# Shaping an antibody interface against 14-3-3 epsilon

The target comes from tyrosine 3-monooxygenase/tryptophan 5-monooxygenase activation protein epsilon, better known as 14-3-3 epsilon. The site is a helical surface where hydrophobic side chains lie among charged ones, many of them acidic.

Target sequence: MDDREDLVYQAKLAEQAERYDEMVESMKKVAGMDVELTVEERNLLSVAYKNVIGARRASWRIISSIEQKEENKGGEDKLKMIREYRQMVETELKLICCDILDVLDKHLIPAANTGWQKQLLMTQLQNWTR

Starting antibody Fv: VH: QVQLQQSGPRLVRPSQTLSLTCAISGDSISSFSAAWSWIRQSPSRGLEWLGRTHPFNPGLNKYAVSVESRITVNPDTSRNQFTLQLNSVTPEDTALYYCARAVPEGSAAGGFDYWGQGTLVTVSS VL: QSALTQPASVSGSPGQSITISCTGTSSDLSKHRPVHWYQQHPDKAPKVLLYENSNRASGVSSRFSGSKSGNTASLTISGLQAEDQADYHCQSVAGLMYTVFGGGTKLTVL

The two are predicted to dock like this:
Amino acid sequence: MDDREDLVYQAKLAEQAERYDEMVESMKKVAGMDVELTVEERNLLSVAYKNVIGARRASWRIISSIEQKEENKGGEDKLKMIREYRQMVETELKLICCDILDVLDKHLIPAANTGWQKQLLMTQLQNWTR
Amino acid sequence: QVQLQQSGPRLVRPSQTLSLTCAISGDSISSFSAAWSWIRQSPSRGLEWLGRTHPFNPGLNKYAVSVESRITVNPDTSRNQFTLQLNSVTPEDTALYYCARAVPEGSAAGGFDYWGQGTLVTVSS
Amino acid sequence: QSALTQPASVSGSPGQSITISCTGTSSDLSKHRPVHWYQQHPDKAPKVLLYENSNRASGVSSRFSGSKSGNTASLTISGLQAEDQADYHCQSVAGLMYTVFGGGTKLTVL
């Protein structure tokens, strides 16, 4: 089922179910049609990536805080475990950012009809990867 | 020293569930930097990644799109093992099945440094 | 969704150098995604050769080297030897944390 309207509806269902990875995949299929996204479609894609990234950024902040506290205590064994976890979250963030860049470079920027749309997409990229 | 030992049936009838187990020795399934995958190999499709589990990070739990409606990969931390369950099999699921450990740098991007011995599963009546 | 593309077979004579390519489609093998390489002899499980494009796994001969440029990764085997005859697979990450393998390349040493 490749209908653009069906994919948008699937993304809305995924949003309601808080299944943000699925939401991203549905909206990536819409982006892959290489037609400029509507405002609604851009918002859905933005919401999907924001949630996928946001969970990892929150985890990163928590783990970094725990790491700082443990450094003050000098607990070397726990620090190794904490740093491994932080690296895992950092790798997840890198992979999500790779996915965003790939979608932007391969589909969204080439399909944008105006410079204003291209600038809006670059601004969203900065907000997602910050 | 790390070993992945596979067990499970070699023959499964169509429409039934394929269940395989991968027992881990020399490492813990609860390692933060590793994820655990099932991969199968057939002459027509080559190596095909099926799915991954990480006991502590649900964000790493993923199934290949081709099987996602039928597959479950479950960790069993108390027995230091993980399982594959593939429902509603057909002869197209006939393949050599491997379990594997993905390391380092966040299991999703990592390579597979240890593999099980392989289990040839035939789906036939 | 898209597979990594490898040539189905390559061949070479002892002492020669050969290169096996691994090319992704527009969304599967970006410049930001690492590629890993595996050697598989008949009736054995694959064994990691290179990880993260160019790093040799422990115990792997320096005759094996790797590079990645754009959407194409390359495995190069120099000083080809009879024991190098095997299947070679590339692997990377696609989309949101999906693992993907190439179709595999059979290397024949003549």

Heavy- and light-chain residues carry the prefixes H: and L:, while target residues have none. Numbering runs sequentially along each chain rather than following an antibody scheme. Most of the site stretches from M81 to K106.

All structures and binding effects here are computed, not measured, and may be mistaken. Each trial mutates the baseline, meaning the best design so far.

## Trial 1: L:M97N

With L:M97N in CDR-L3, predicted affinity decreases sharply. The methionine rests against E92, L95 and I96, whereas the variant cannot be placed reliably on the target. Short, polar asparagine is probably a poor partner for that largely hydrophobic patch.

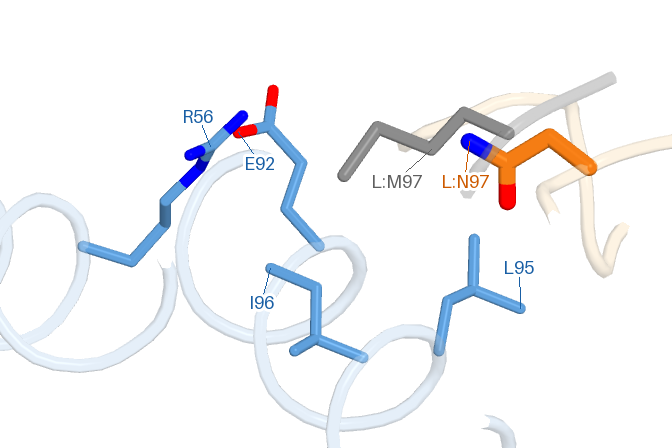
L:M97N near R56, E92, L95 and I96, with the old side chain gray, the new one orange and target residues blue. The close-ups each come from a single predicted structure, whose polar contacts are dashed; the text goes by what most predictions agree on, which may be fewer bonds.

## Trial 2: H:N57I/L:H32L

H:N57I/L:H32L scores far below the baseline. In CDR-H2, H:N57 touches M88 and hydrogen-bonds to E92; in CDR-L1, L:H32 meets C98. Isoleucine's side chain cannot supply that hydrogen bond, but with no dependable structure for the variant, either mutation could be responsible.

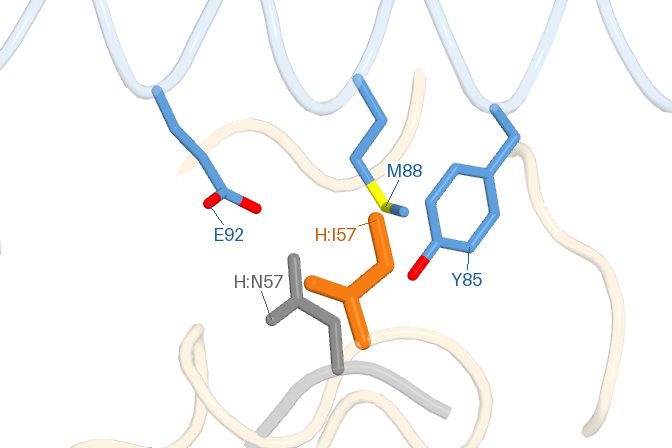
H:N57I overlaid on the baseline pose, beside Y85, M88 and E92.

## Trial 3: H:F56M/L:R33V

H:F56M/L:R33V is predicted to bind much more weakly. H:F56 in CDR-H2 only grazes Y85, while L:R33 in CDR-L1 lies against C98. Removing a positive charge near D99 and D102 may hurt, although the variant's placement is too uncertain to tell.

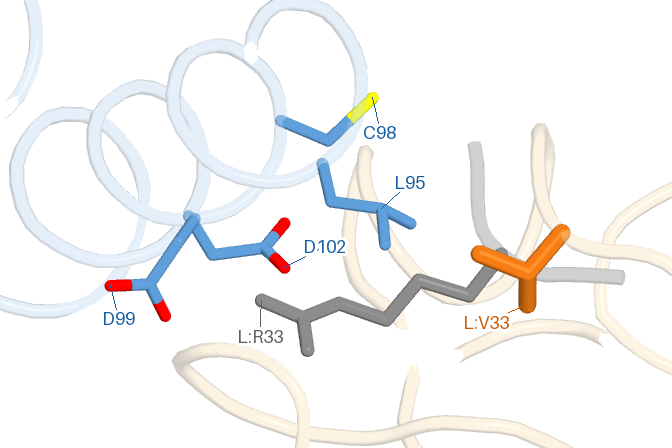
L:R33V with L95, C98, D99 and D102.

## Trial 4: H:P104M/L:M97F

The modelled interface improves with H:P104M/L:M97F, which becomes the baseline. The CDR-H3 proline has no lasting target contact, whereas methionine lies against T91 and hydrogen-bonds to it through the backbone. L:F97 keeps a hydrophobic side chain against E92, L95 and I96.

Elsewhere, H:S33 meets E84, L:S30 hydrogen-bonds to D102, and H:A109 shifts from L95 to T91. The H:K62 salt bridge to D21 and the L:H32 contact with C98 disappear. The new hold on T91 plausibly helps, but neither mutation is tested alone.

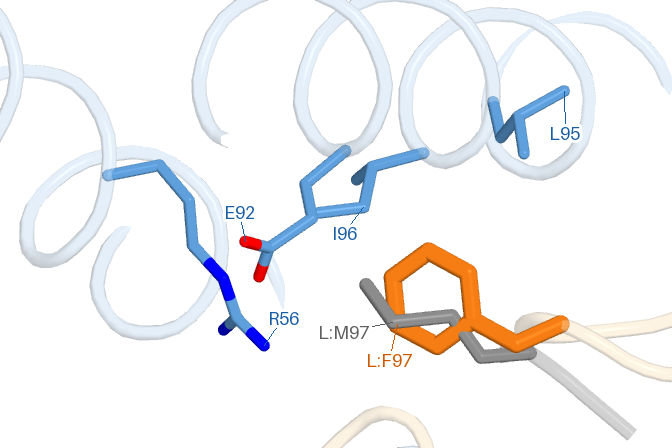
L:M97F among R56, E92, L95 and I96.

## Trial 5: H:E105R/H:G106I

The CDR-H3 pair H:E105R/H:G106I is computed to be highly unfavorable. In the baseline, H:E105 touches Q87 and makes a backbone hydrogen bond to T91, while H:G106 brushes T91 and K94. No trustworthy bound arrangement emerges, so the contacts cannot show whether charge reversal or added bulk matters more.

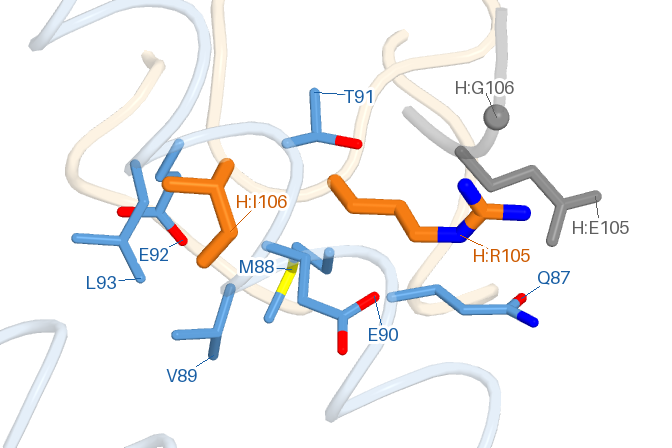
H:E105R/H:G106I overlaid on the baseline pose, along Q87 through L93.

## Trial 6: H:S31N/H:A109Y

Predicted affinity decreases steeply with H:S31N/H:A109Y. H:S31 in CDR-H1 hydrogen-bonds to E84, and H:A109 in CDR-H3 sits against T91. Tyrosine may be too large for the alanine's space, or asparagine may disturb the hydrogen bond. The variant's binding geometry remains unresolved.

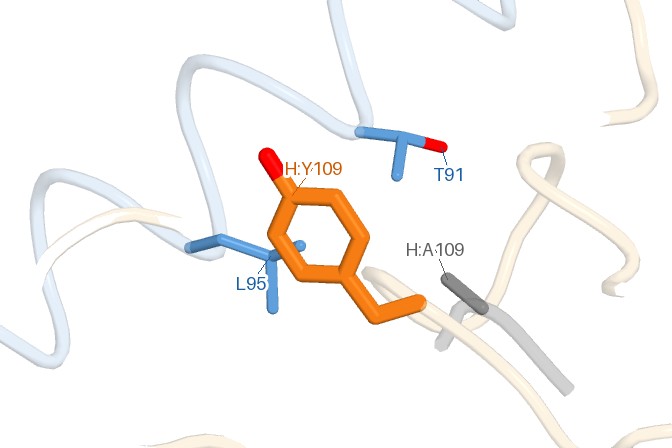
H:A109Y superimposed on the baseline pose, near T91 and L95.

## Trial 7: H:E105M/L:S30R

H:E105M/L:S30R scores far below the baseline. H:M105 still reaches Q87 but loses the backbone hydrogen bond to T91, and both H:M104 and H:A109 lose their packing there. In CDR-L1, arginine merely skims D102, where serine makes a hydrogen bond. An opposite charge does not guarantee a salt bridge, and the losses in both loops probably contribute.

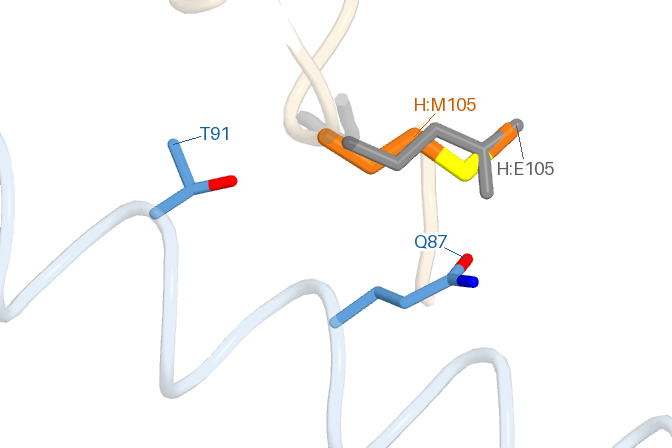
H:E105M beside Q87 and T91.

## Trial 8: L:H32W/L:L96I

L:H32W/L:L96I is predicted to bind more weakly. Tryptophan retains the histidine's contacts with L101 and D105, including the D105 hydrogen bond. It also reaches D102 and hydrogen-bonds to the backbone of L101, while L:S26 gains contact with K106.

In CDR-L3, however, isoleucine keeps only D99, giving up the leucine's contacts with V24 and I96. The heavy chain also loses some interactions with E84 and T91. These losses seem to outweigh the gains.

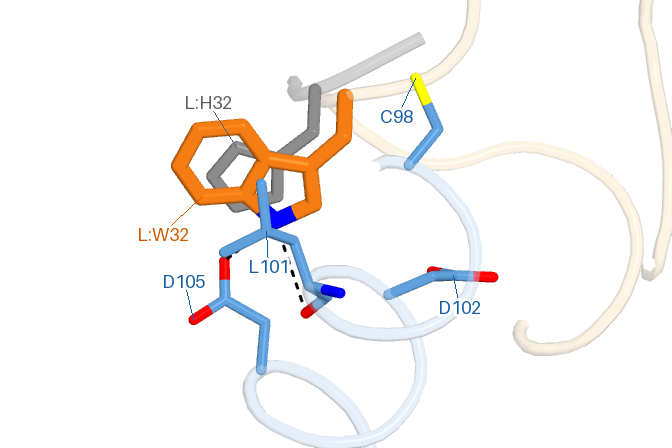
L:H32W with C98, L101, D102 and D105.

## Trial 9: H:L60G

The modelled interface deteriorates severely with H:L60G in CDR-H2. Leucine leans on M88, and the glycine variant finds no convincing position on the target. Losing a hydrophobic side chain, perhaps along with loosening the loop, is the likely cause.

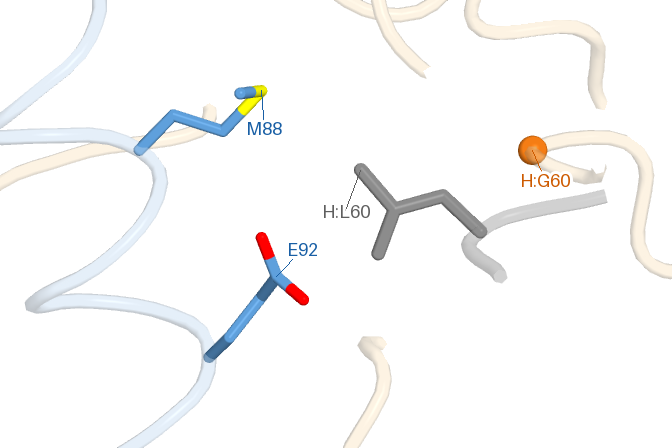
H:L60G overlaid on the baseline pose, next to M88 and E92.

## Trial 10: H:M104I/L:F97Y

H:M104I/L:F97Y is computed to be strongly unfavorable. Isoleucine keeps the backbone hydrogen bond to T91 but shifts its packing to M88. Tyrosine stays against E92 and L95 but loses I96. H:L60 also parts from M88, and H:E105 loses its bond to T91. Branching near the backbone may disturb CDR-H3, or the added hydroxyl may suit the hydrophobic patch poorly.

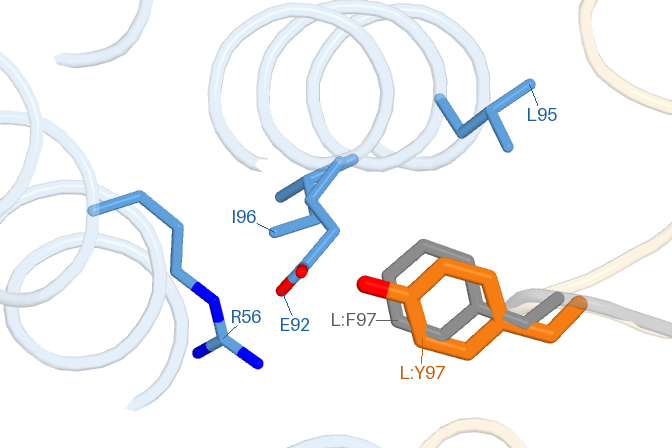
L:F97Y near R56, E92, L95 and I96.

## Trial 11: H:G110F

Predicted affinity increases with H:G110F in CDR-H3, and the mutation is carried forward. Glycine makes no consistent target contact, while phenylalanine reaches L95. H:A109 moves from T91 back to L95, and H:M104 adds M88. This lone mutation earns the credit, probably by covering more hydrophobic surface.

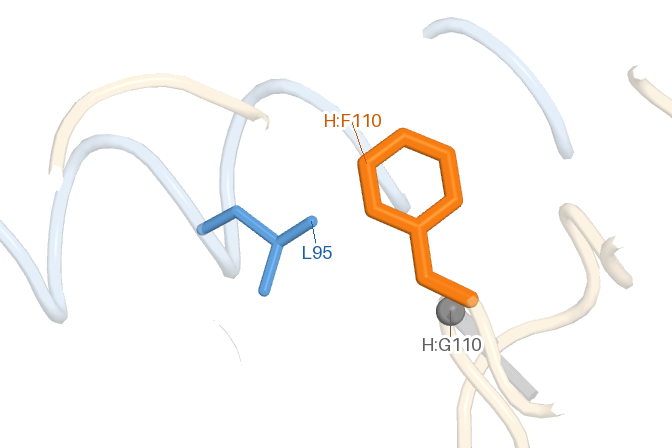
H:G110F beside L95.

## Trial 12: H:F32L/L:F97G

H:F32L/L:F97G is predicted to bind far more weakly. H:F32 in CDR-H1 spans M81, E84, Y85 and M88, but leucine reaches neither methionine. L:G97 loses E92 and I96 and only brushes L95. H:S31 and H:S33 also let go of E84, as does H:A109 of L95. Shrinking both aromatic side chains likely leaves hydrophobic surface uncovered.

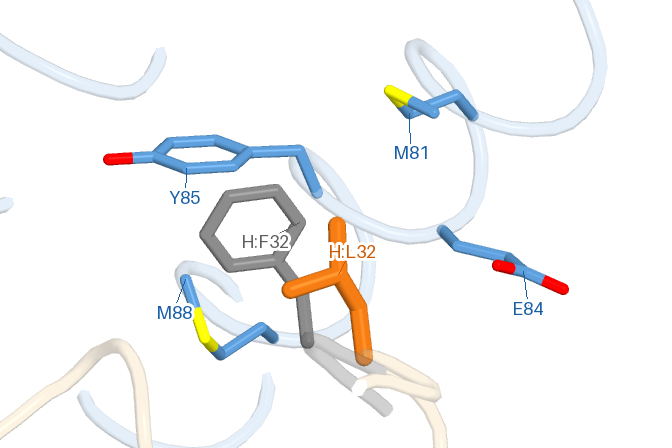
H:F32L with M81, E84, Y85 and M88.

## Trial 13: H:G106I/H:F110L

H:G106I/H:F110L scores above the baseline and replaces it. H:I106 preserves the glycine's backbone hydrogen bonds to T91 and K94 while adding packing against E90 and K94. H:L110 still covers L95, so a ring appears unnecessary there. H:E105 gains packing with Q87, and L:S30 with D102.

H:G106I also appears in trial 5. The contrast casts suspicion on H:E105R, although the baselines differ too.

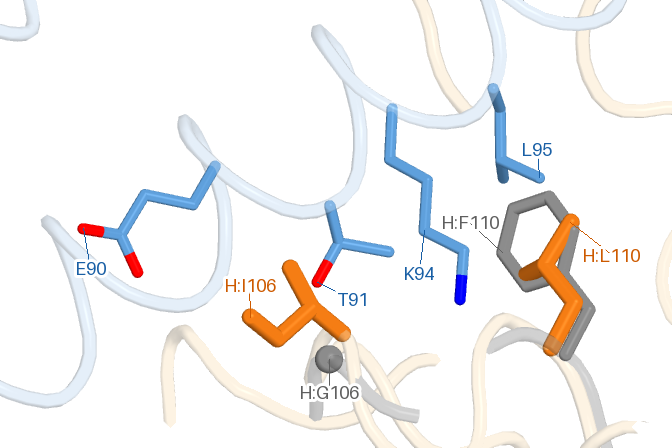
H:G106I/H:F110L alongside E90, T91, K94 and L95.

## Trial 14: H:L60E/L:Y98R

Predicted affinity decreases with H:L60E/L:Y98R. Glutamate abandons the leucine's contact with M88 and sits near D21, another negative charge. H:H54 and H:N57 also lose M88, and H:S31 loses its bond to E84. D21 gains a salt bridge with H:K62 and contact with L:L96, apparently too little to compensate. Neither L:Y98 nor L:R98 in CDR-L3 steadily touches the target, making H:L60E the likelier cause.

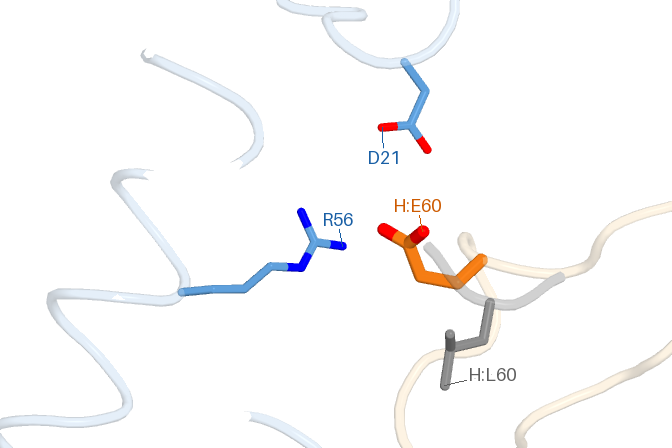
H:L60E near D21 and R56, with the baseline binder overlaid on the new pose.

## Trial 15: H:N57G/H:M104N

The modelled interface deteriorates greatly with H:N57G/H:M104N. Glycine gives up both M88 and the hydrogen bond to E92. H:N104 keeps M88 but loses the packing and backbone bond at T91. H:L60, H:E105 and H:I106 lose M88, Q87 and E90, respectively. New contacts from H:F56 to Y85 and L:L96 to D21 seem unable to offset this erosion of the site's center.

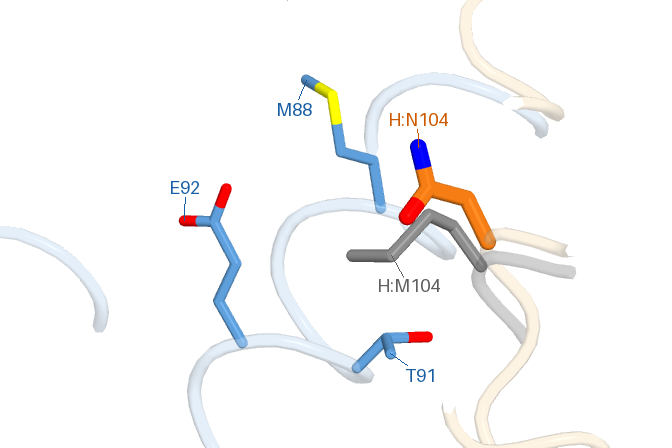
H:M104N with M88, T91 and E92.

## What this target wants from a binder

The best design comes from trial 13. It carries H:P104M/H:G106I/H:G110L/L:M97F, scores far above the start and has a confidently predicted interface.

Final sequence: VH: QVQLQQSGPRLVRPSQTLSLTCAISGDSISSFSAAWSWIRQSPSRGLEWLGRTHPFNPGLNKYAVSVESRITVNPDTSRNQFTLQLNSVTPEDTALYYCARAVMEISAALGFDYWGQGTLVTVSS VL: QSALTQPASVSGSPGQSITISCTGTSSDLSKHRPVHWYQQHPDKAPKVLLYENSNRASGVSSRFSGSKSGNTASLTISGLQAEDQADYHCQSVAGLFYTVFGGGTKLTVL

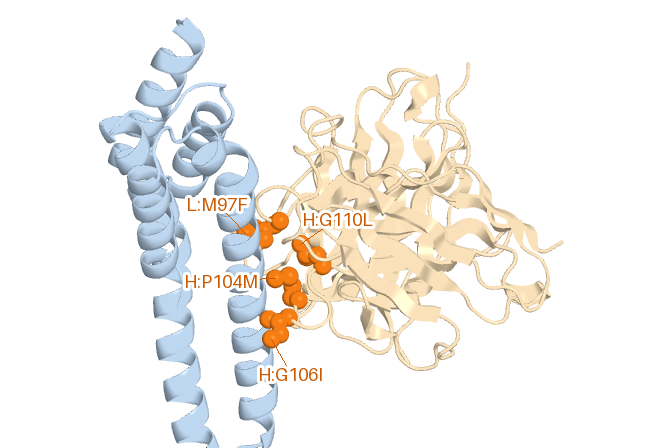
The final complex, with the target pale blue, the binder pale orange and side chains that differ from the start as orange spheres.

The predictions favor hydrophobic cover over M88 and L95. Around M88, that means aromatic H:F32, aliphatic H:L60 and flexible H:M104. Around L95 and I96, it means L:F97, L:L96 and a sizable nonpolar residue such as H:L110, next to small H:A109. H:I106 extends the packing to E90 and K94.

They also favor keeping the polar contacts around this core. CDR-H3 makes backbone hydrogen bonds to T91 and K94, while H:S31, H:N57, L:S30 and L:H32 hydrogen-bond to E84, E92, D102 and D105, respectively. Salt bridges link L:R33 to D99 and D102, and L:E52 to K94.

The clearest things to avoid are tiny or polar replacements for H:L60 and L:F97. Changes that loosen the hold on T91 or sacrifice existing hydrogen bonds also tend to score poorly, though that evidence comes from paired mutations and is less certain for any one position.